Side-chain replacements in a minibinder against SCO1/SenC

The target is SCO1/SenC from Candidatus Venteria ishoeyi, a member of a family known for delivering copper to cytochrome c oxidase. The site combines exposed strands and neighboring loops with part of a hydrophobic N-terminal helix.

Target sequence: MRMINKIRTIIVLVTLFLAATAYADNNKETKPAAKTSASPKQADAQEKLQDELESAVLIGADYTPLPAFSLRDHNNQVFDNQRLMGHWSLLFFGYTHCPDVCPTELYRLNTLLETMTQQKAASLPEVVFISLDSKRDKPASLKKYTAYYHPDFVGITGEQSAIDALAHYFEVLYERVYYEGSRLVTLENDEPLPADKAKTYLINHSAWLYVINPKGKLHAVFPSPHEEDVWLSDLLRLIHSK

Starting sequence of the 71-residue binder: METVIRIHVVKFKGRIFLVLLMRNKDFSRSQSIPVDKVIETYEEDGKRYIRFLFKGKEYELSADDYEIEEL

The predicted pose of the binder on its target:
Amino acid sequence: MRMINKIRTIIVLVTLFLAATAYADNNKETKPAAKTSASPKQADAQEKLQDELESAVLIGADYTPLPAFSLRDHNNQVFDNQRLMGHWSLLFFGYTHCPDVCPTELYRLNTLLETMTQQKAASLPEVVFISLDSKRDKPASLKKYTAYYHPDFVGITGEQSAIDALAHYFEVLYERVYYEGSRLVTLENDEPLPADKAKTYLINHSAWLYVINPKGKLHAVFPSPHEEDVWLSDLLRLIHSK
Amino acid sequence: METVIRIHVVKFKGRIFLVLLMRNKDFSRSQSIPVDKVIETYEEDGKRYIRFLFKGKEYELSADDYEIEEL
């Protein structure tokens, strides 16, 4: 039977192509240890931590600070930069009409928090779901949506321009799409959505997880795809390394 | 039914990723692949291409939509 979807074949070919590391010339003649001995002590510690992380990409302390932002949480209270202070936060961008990737990731985040609770972690991160879709995602709908996954998850929305600016800082990719028959149509920036698609459009978006430290700064990112065991291991290393 | 793949370059804190946005009517996925360097991006005959270095070896991919049919 040759009716199996070709996306798996292309994904496998691309994965095998990019994972074909056996012939990746690593300059086996290179002596890396001899070239790294002059690094400052702080830079050495950061490089060592990065080497221990399986998926997370560590962000240096001198990275550009978050821009000032002001959004609304699912209780219609202000959510601004101050709301990120004093605890660890995990930020995830999505929308409530997402058919599979957002439900999957939010379920995994719930499992992560449950496991950290069972292991008696000293503190739990706050999970913040940031809507890319202010037209459809309002505070009350975000409250119902996030509470399905975990009672302490926070949903935020607001003016689309403020969401877009925040998403730009995080390098979030997102594009609105809809079907015209069987053909997928991608909207260009600022292109108006056809009136008959106002309730059915979808958003293709990247699914990275962003780690914010208690000083309200971007500390690390988890590029997609995610695995729960890797999240837990890397996150505990990040939190414990301070 | 057709699966659409669009590939984007994302640069984040000096790191470079190829981000694949994949969709059909049944699913939506994104995959991020770290690469050493993007050598160039160009257009030819209306299609986008990305030339990049991955684990020391040069590669080139079409960044435009793919149409996949079962054989």
């Amino acid at each position: 039977m040759r009716m199996i979807n070709k996306i798996r074949t292309i994904i496998v070919l691309v994965t095998l192509f990019l994972a074909a590391t056996a012939y990746a010339d690593n300059n086996k003649e290179t002596k890396p240890a001899a070239k790294t001995s002059a690094s400052p002590k702080q830079a050495d510690a950061q490089e060592k931590l990065q080497d221990e992380l399986e998926s997370a990409v560590l962000i240096g302390a001198d990275y550009t600070p978050l821009p000032a932002f002001s959004l609304r949480d699912h209780n219609n209270q202000v959510f601004d930069n101050q709301r990120l202070m004093g605890h660890w936060s995990l930020l995830f961008f999505g929308y409530t009409h997402c058919p599979d990737v957002c439900p999957t990731e939010l379920y995994r985040l719930n499992t992560l928090l449950e496991t950290m609770t069972q292991q008696k972690a000293a503190s739990l991160p706050e999970v913040v779901f940031i809507s890319l879709d202010s037209k459809r995602d309002k505070p009350a709908s975000l409250k119902k949506y996030t509470a399905y996954y975990h009672p302490d998850f926070v949903g935020i929305t607001g003016e689309q321009s403020a969401i877009d600016a925040l998403a730009h800082y995080f390098e979030v990719l997102y594009e609105r799409v809809y079907y015209e028959g069987s053909r997928l149509v991608t909207l260009e920036n600022d292109e108006p959505l056809p009136a008959d698609k106002a309730k059915t459009y979808l958003i293709n978006h990247s699914a990275w997880l962003y780690v914010i430290n208690p000083k309200g700064k971007l500390h690390a990112v988890f590029p997609s795809p995610h695995e729960e065991d890797v999240w837990l291991s890397d996150l505990l290393r990040l939190i414990h390394s301070k | 039914m057709e699966t659409v793949i669009r590939i984007h370059v994302v640069k984040f804190k000096g790191r470079i990723f190829l981000v694949l946005l994949m969709r059909n009517k049944d699913f939506s996925r994104s995959q991020s692949i770290p690469v050493d360097k993007v050598i160039e991006t160009y257009e030819e005959d209306g299609k986008r291409y990305i030339r990049f270095l991955f684990k020391g070896k040069e590669y080139e991919l079409s960044a435009d939509d793919y149409e996949i049919e079962e054989l």

At the start, binder Phe12 sits among target Ile59, Phe170, Glu171, Trp208, Leu218 and Val221. On the binder's third strand, Ser30 and Ser32 hydrogen-bond to target Ser224, while on the first, Arg6 forms a salt bridge with target Glu175. All structures and outcomes here are computed predictions, with no experiment behind them. Each variant is built on and compared with the parent sequence, meaning the best binder so far.

1. His8Phe and Gln31Tyr change strand residues that lie against target Leu173 and Pro225, respectively. The modelled interface deteriorates sharply. The binder takes a different pose, in which Tyr31 still meets Pro225 but Phe8 has no consistent partner. The contacts do not show which replacement is responsible.

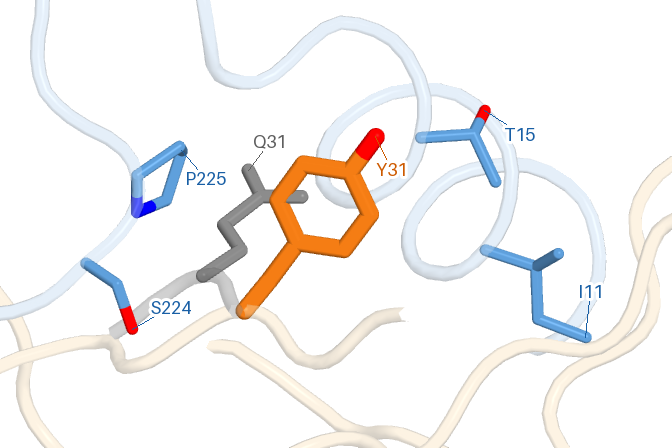
Gln31Tyr near target Ser224 and Pro225, with the old side chain gray, the new one orange and target residues blue. Here and below, any dashes link polar atoms that lie close in one sampled model; the text follows the consensus of the predictions, so the two can differ.

2. Val10Leu enlarges a first-strand residue touching target Leu173 and Trp208, and Phe54Tyr adds a hydroxyl to a ring resting on target Ala19. The predicted effect is negative. Leu10 trades Leu173 for target Glu171, Tyr54 only grazes target Leu16, and binder Ser32 loses a hydrogen bond to target Ser224. Extra bulk or polarity may unsettle these hydrophobic contacts.

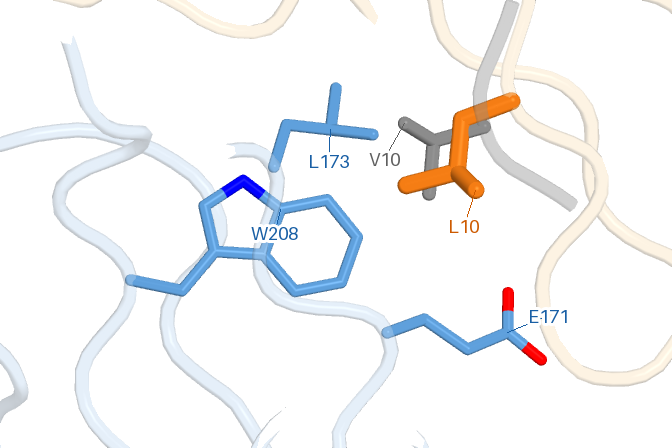
Val10Leu beside target Glu171, Leu173 and Trp208.

3. Phe27Ile, Ser30Gly and Leu71Asn come together. Phe27 brushes target Asp100, Ser30 lies on target Ser206 and hydrogen-bonds to Ala207 and Ser224, and Leu71 has no regular contact. The calculation strongly disfavors this variant. Gly30 keeps only its backbone bond to Ser224, and binder Arg23 and Ser32 each lose a hydrogen bond. Removing the serine hydroxyl and loosening the strand is a plausible cause, though it is not isolated.

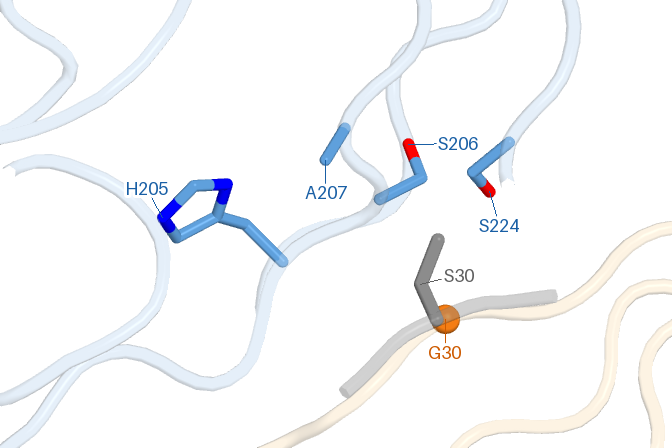
Ser30Gly with target His205, Ser206, Ala207 and Ser224.

4. Arg15Glu reverses the charge of a residue that hydrogen-bonds to target Gln50 and leans on Val57, while Phe54Tyr again alters the ring on target Ala19. The pair is predicted to be very damaging. The binder cannot be placed reliably, so there are no new contacts to explain the result.

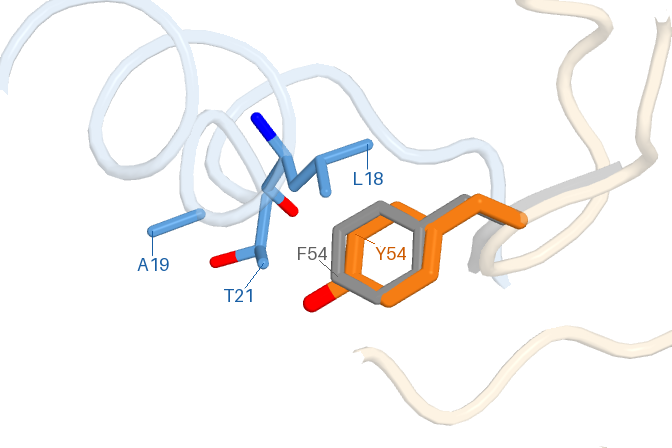
Phe54Tyr, with the variant laid onto the parent's pose, near target Leu18, Ala19 and Thr21.

5. Phe27Leu changes the ring skimming target Asp100, and Ser30Thr adds a methyl to the serine bonded to target Ala207 and Ser224. A large deterioration of the modelled interface follows. Leu27 settles against Asp100, but Thr30 retains only its backbone hydrogen bond. Since threonine still has a hydroxyl, its branching may keep that group from pointing as serine's does.

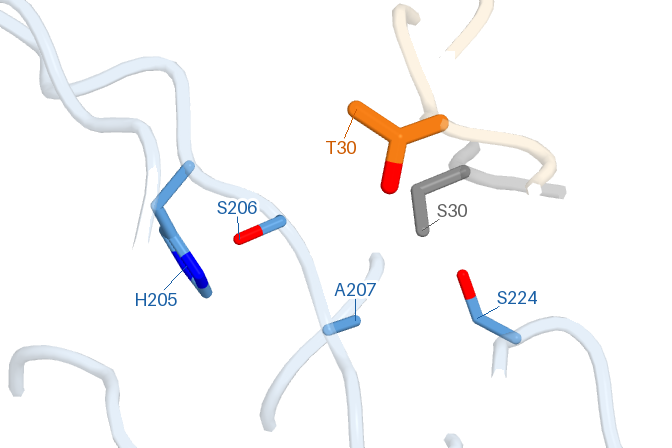
Ser30Thr among target His205, Ser206, Ala207 and Ser224.

6. Ser28Gln lengthens a third-strand residue in faint contact with target Asp100, Val101 and Asn204, and Glu69Tyr changes a loop residue without a steady partner. The replacements are predicted to be tolerated, with no real gain, and are not kept. Gln28 hydrogen-bonds to the backbone of target His205, but binder Ser32 loses a bond to target Ser224, so the changes may cancel.

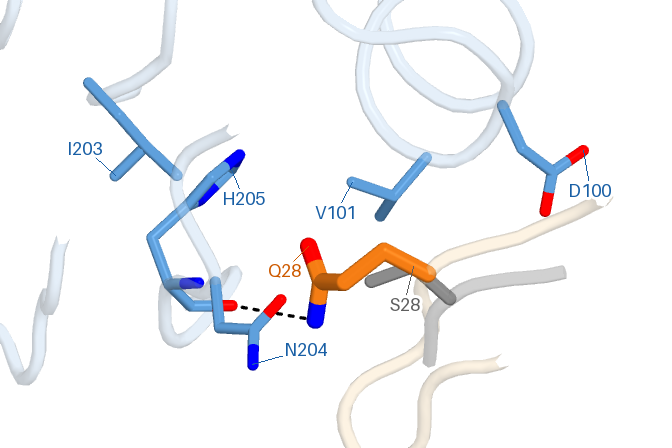
Ser28Gln near target Asp100, Val101, Asn204 and His205.

7. Phe12Leu shrinks the ring nestled among target Phe170, Trp208 and their neighbors, and Lys13Arg changes a loop residue that touches target Ile59 and pairs with Asp62. The predicted effect is strongly negative. Leu12 reaches only target Val57 and Ile59, and Arg13 makes no salt bridge. Leucine probably cannot fill the space the ring occupies, although the lost charge pair may also matter.

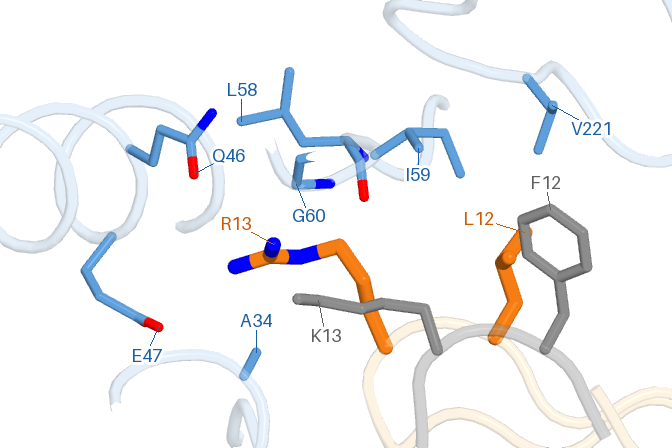
Phe12Leu and Lys13Arg, with the old binder laid onto the new pose, near target Leu58, Ile59 and Val221.

8. This variant combines Arg15Phe, Arg23Gln and Gln31Tyr. Arg15 contacts target Gln50 and Val57, Arg23 lies along target Leu184 and Leu202 and bonds to Asn204, and Gln31 rests on target Pro225. The modelled interface improves, and all three replacements enter the parent sequence. Phe15 stays on Val57, Gln23 keeps its neighbors without the hydrogen bond, and Tyr31 covers Pro225. The pose shifts, giving binder Glu2 backbone bonds to target Tyr179 and Ser182, although hydrogen bonds from binder Asn24 and Ser30 are lost. Aromatic rings plausibly suit the nonpolar valine and proline, but no single replacement can take the credit.

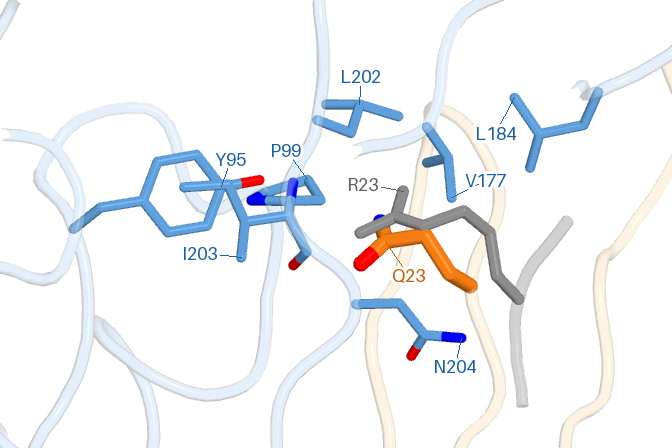
Arg23Gln beside target Leu184, Leu202 and Asn204.

9. Phe15Arg restores arginine at target Val57. With it come Asp36Glu, at a residue grazing target Tyr23, and Arg51Lys, at one with no stable contact. The combination is predicted to be very harmful. Arg15 hydrogen-bonds to target Gln50 and Leu58, yet binder Leu20 and Ile33 lose their contacts with Leu13 and Leu16 of the target helix. The new polar bonds apparently fail to repay the lost hydrophobic packing.

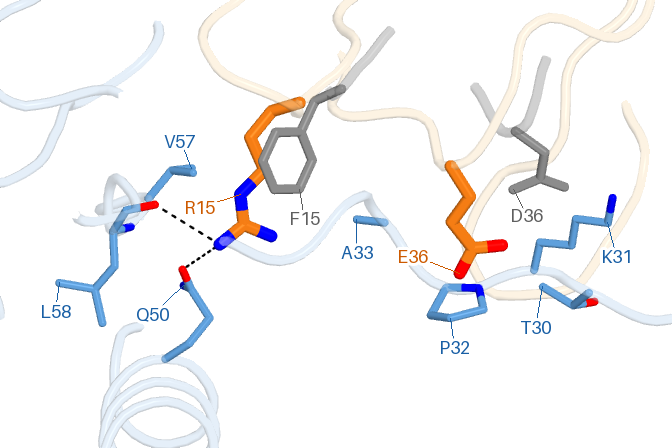
Phe15Arg and Asp36Glu with target Pro32, Gln50, Val57 and Leu58.

10. Pro34Leu changes a third-strand residue lying on target Tyr23, and Ala63Leu a loop residue with no lasting contact. The calculation favors the pair, and both join the parent sequence. Leu34 meets target Pro32, while Leu63 still has no partner. Binder Ile7 gains target Leu13, and binder Lys13 gains target Tyr169 and Leu218. Removing proline may relax the strand, but neither replacement is tested alone.

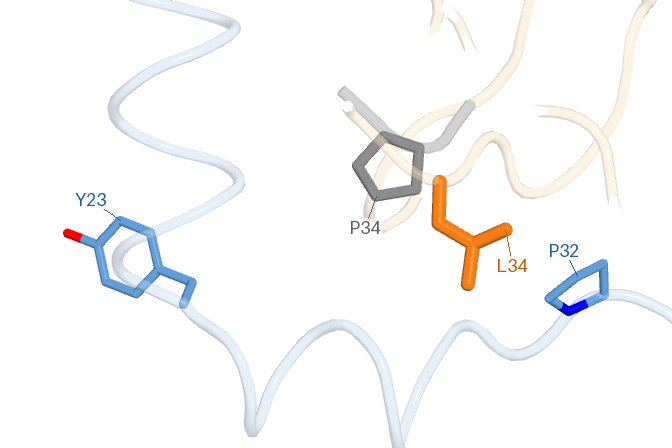
Pro34Leu with target Tyr23 and Pro32.

11. Lys13Leu, Phe15Arg and Asp65Glu are made together. Lys13 now touches target Ile59, Tyr63, Tyr169 and Leu218, Phe15 covers target Pro32, Ala34 and Val57, and Asp65 has no steady partner. The modelled interface deteriorates. Binder Leu13 keeps only Ile59 and Tyr63 and lacks lysine's hydrogen bonds, while Arg15 gives up Pro32 and Ala34 and bonds to target Leu58. Either loss could contribute, and the second fits a preference for a ring at position 15.

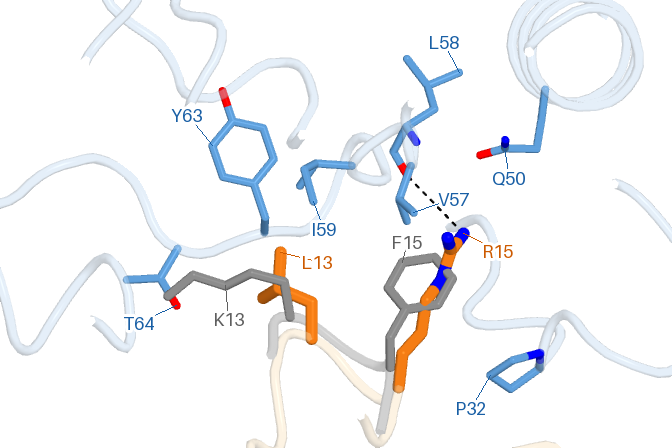
Lys13Leu and Phe15Arg near target Pro32, Val57, Leu58, Ile59 and Tyr63.

12. His8Phe returns at the contact with target Leu173, now with Asp65Val at a loop position lacking a regular contact. The pair is predicted to be harmless but no better, so the parent sequence stays. Phe8 lies on Leu173 as histidine does, and Val65 finds no partner. Either ring seems to serve here, which suggests that the first variant's result depends on its sequence context.

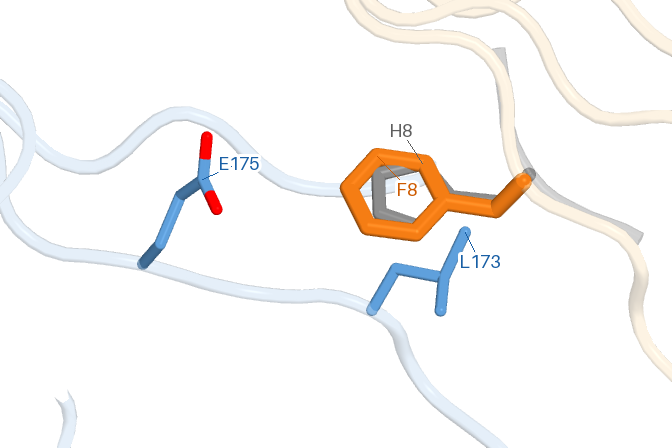
His8Phe beside target Leu173 and Glu175.

13. Arg6Tyr, Leu18Tyr and Ser28Ile alter three strands. Arg6 bonds to target Glu175 and Thr186, Leu18 touches target Phe17, and Ser28 hydrogen-bonds to the backbone of target Val101. This variant is heavily disfavored by the calculation. Tyr6 keeps the Thr186 bond but cannot form the salt bridge, Tyr18 loses steady contact, and Ile28 exchanges its hydrogen bond for packing against target Pro99 and Val101. Each replacement removes an interaction, so the cost may be shared.

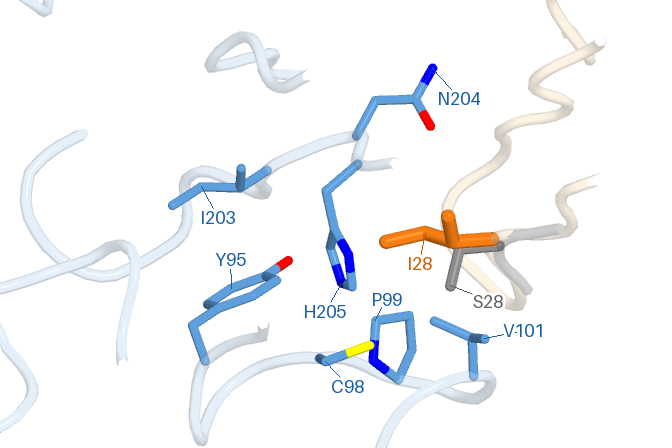
Ser28Ile near target Cys98, Pro99, Val101 and His205.

14. Lys13Gly removes the side chain that spans target Ile59, Tyr63 and Leu218 and bonds to the Tyr169 backbone. Gln23Lys adds a charge at a residue touching target Leu202 and Asn204. The predicted effect is negative. Gly13 makes only glancing contact, and although Lys23 adds target Val177 and Leu184, binder Ser30 loses its hold on target Ala207. As in variant 11, losing the long lysine at position 13 is a likely contributor.

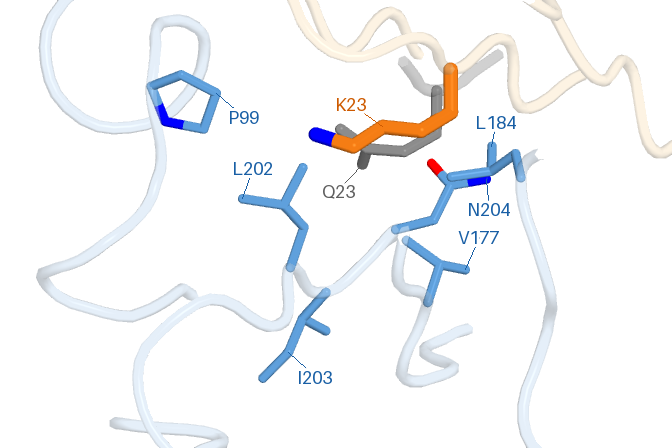
Gln23Lys among target Val177, Leu184, Leu202 and Asn204.

15. Val4Leu, Val19Met and Gln23Tyr enlarge three strand residues. Val4 contacts target Leu184, Val19 target Leu173 and Trp208, and Gln23 target Leu202 and Asn204. Together they are predicted to be harmful. Leu4 keeps its partner, Met19 adds target Ser206, and binder Tyr23 hydrogen-bonds to target Glu175. However, binder Ser30 loses target Ser206 and Ala207, perhaps because the added bulk crowds it away.

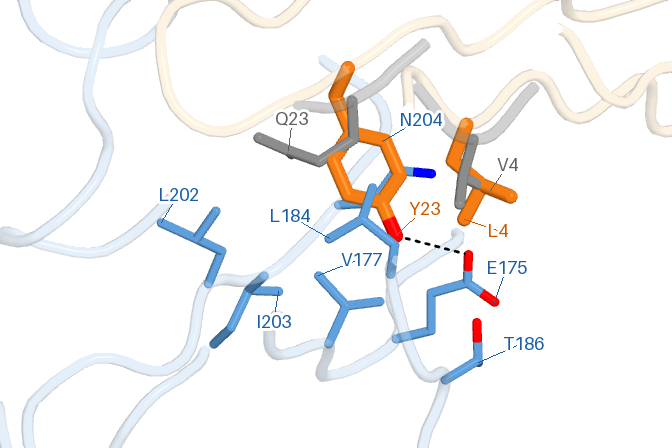
Gln23Tyr and Val4Leu with target Glu175, Val177, Leu184 and Asn204.

The best design is variant 10, which carries Arg15Phe, Arg23Gln, Gln31Tyr, Pro34Leu and Ala63Leu. Its modelled interface is greatly improved over the start and is predicted with confidence.

Final sequence: METVIRIHVVKFKGFIFLVLLMQNKDFSRSYSILVDKVIETYEEDGKRYIRFLFKGKEYELSLDDYEIEEL

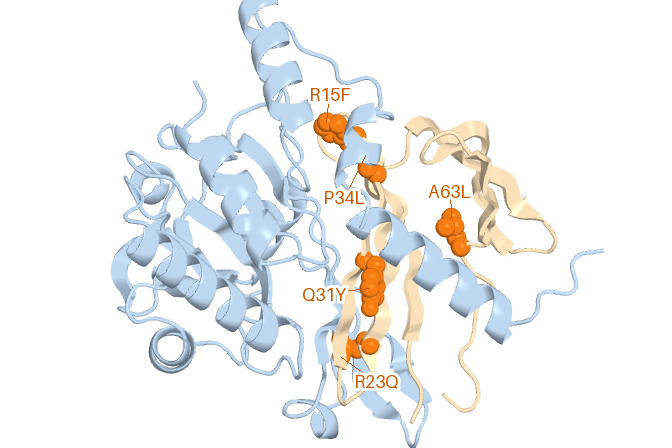
The final complex, with the target pale blue, the binder pale orange and the side chains that differ from the start as orange spheres.

For this target, the predictions favor a hydrophobic binder face built around Phe12, whose ring sits by target Phe170 and Trp208, with compact valines at binder positions 10 and 19 against target Leu173. Around it they favor specific polar residues: Ser30 and Ser32 bonding to target Ser224, Arg6 pairing with target Glu175, and Lys13 reaching the backbone of target Tyr169. Binder Phe15, Gln23, Tyr31 and Leu34 belong to the favored combinations, though their separate contributions are unknown, and binder Ile7, Leu18, Leu20 and Ile33 supply nonpolar cover for the target's N-terminal helix. The calculation disfavors variants that shrink Phe12, replace Ser30 or Lys13, or put a charge back at position 15, and it gives no reason to add bulk where a new contact displaces the serines' hydrogen bonds.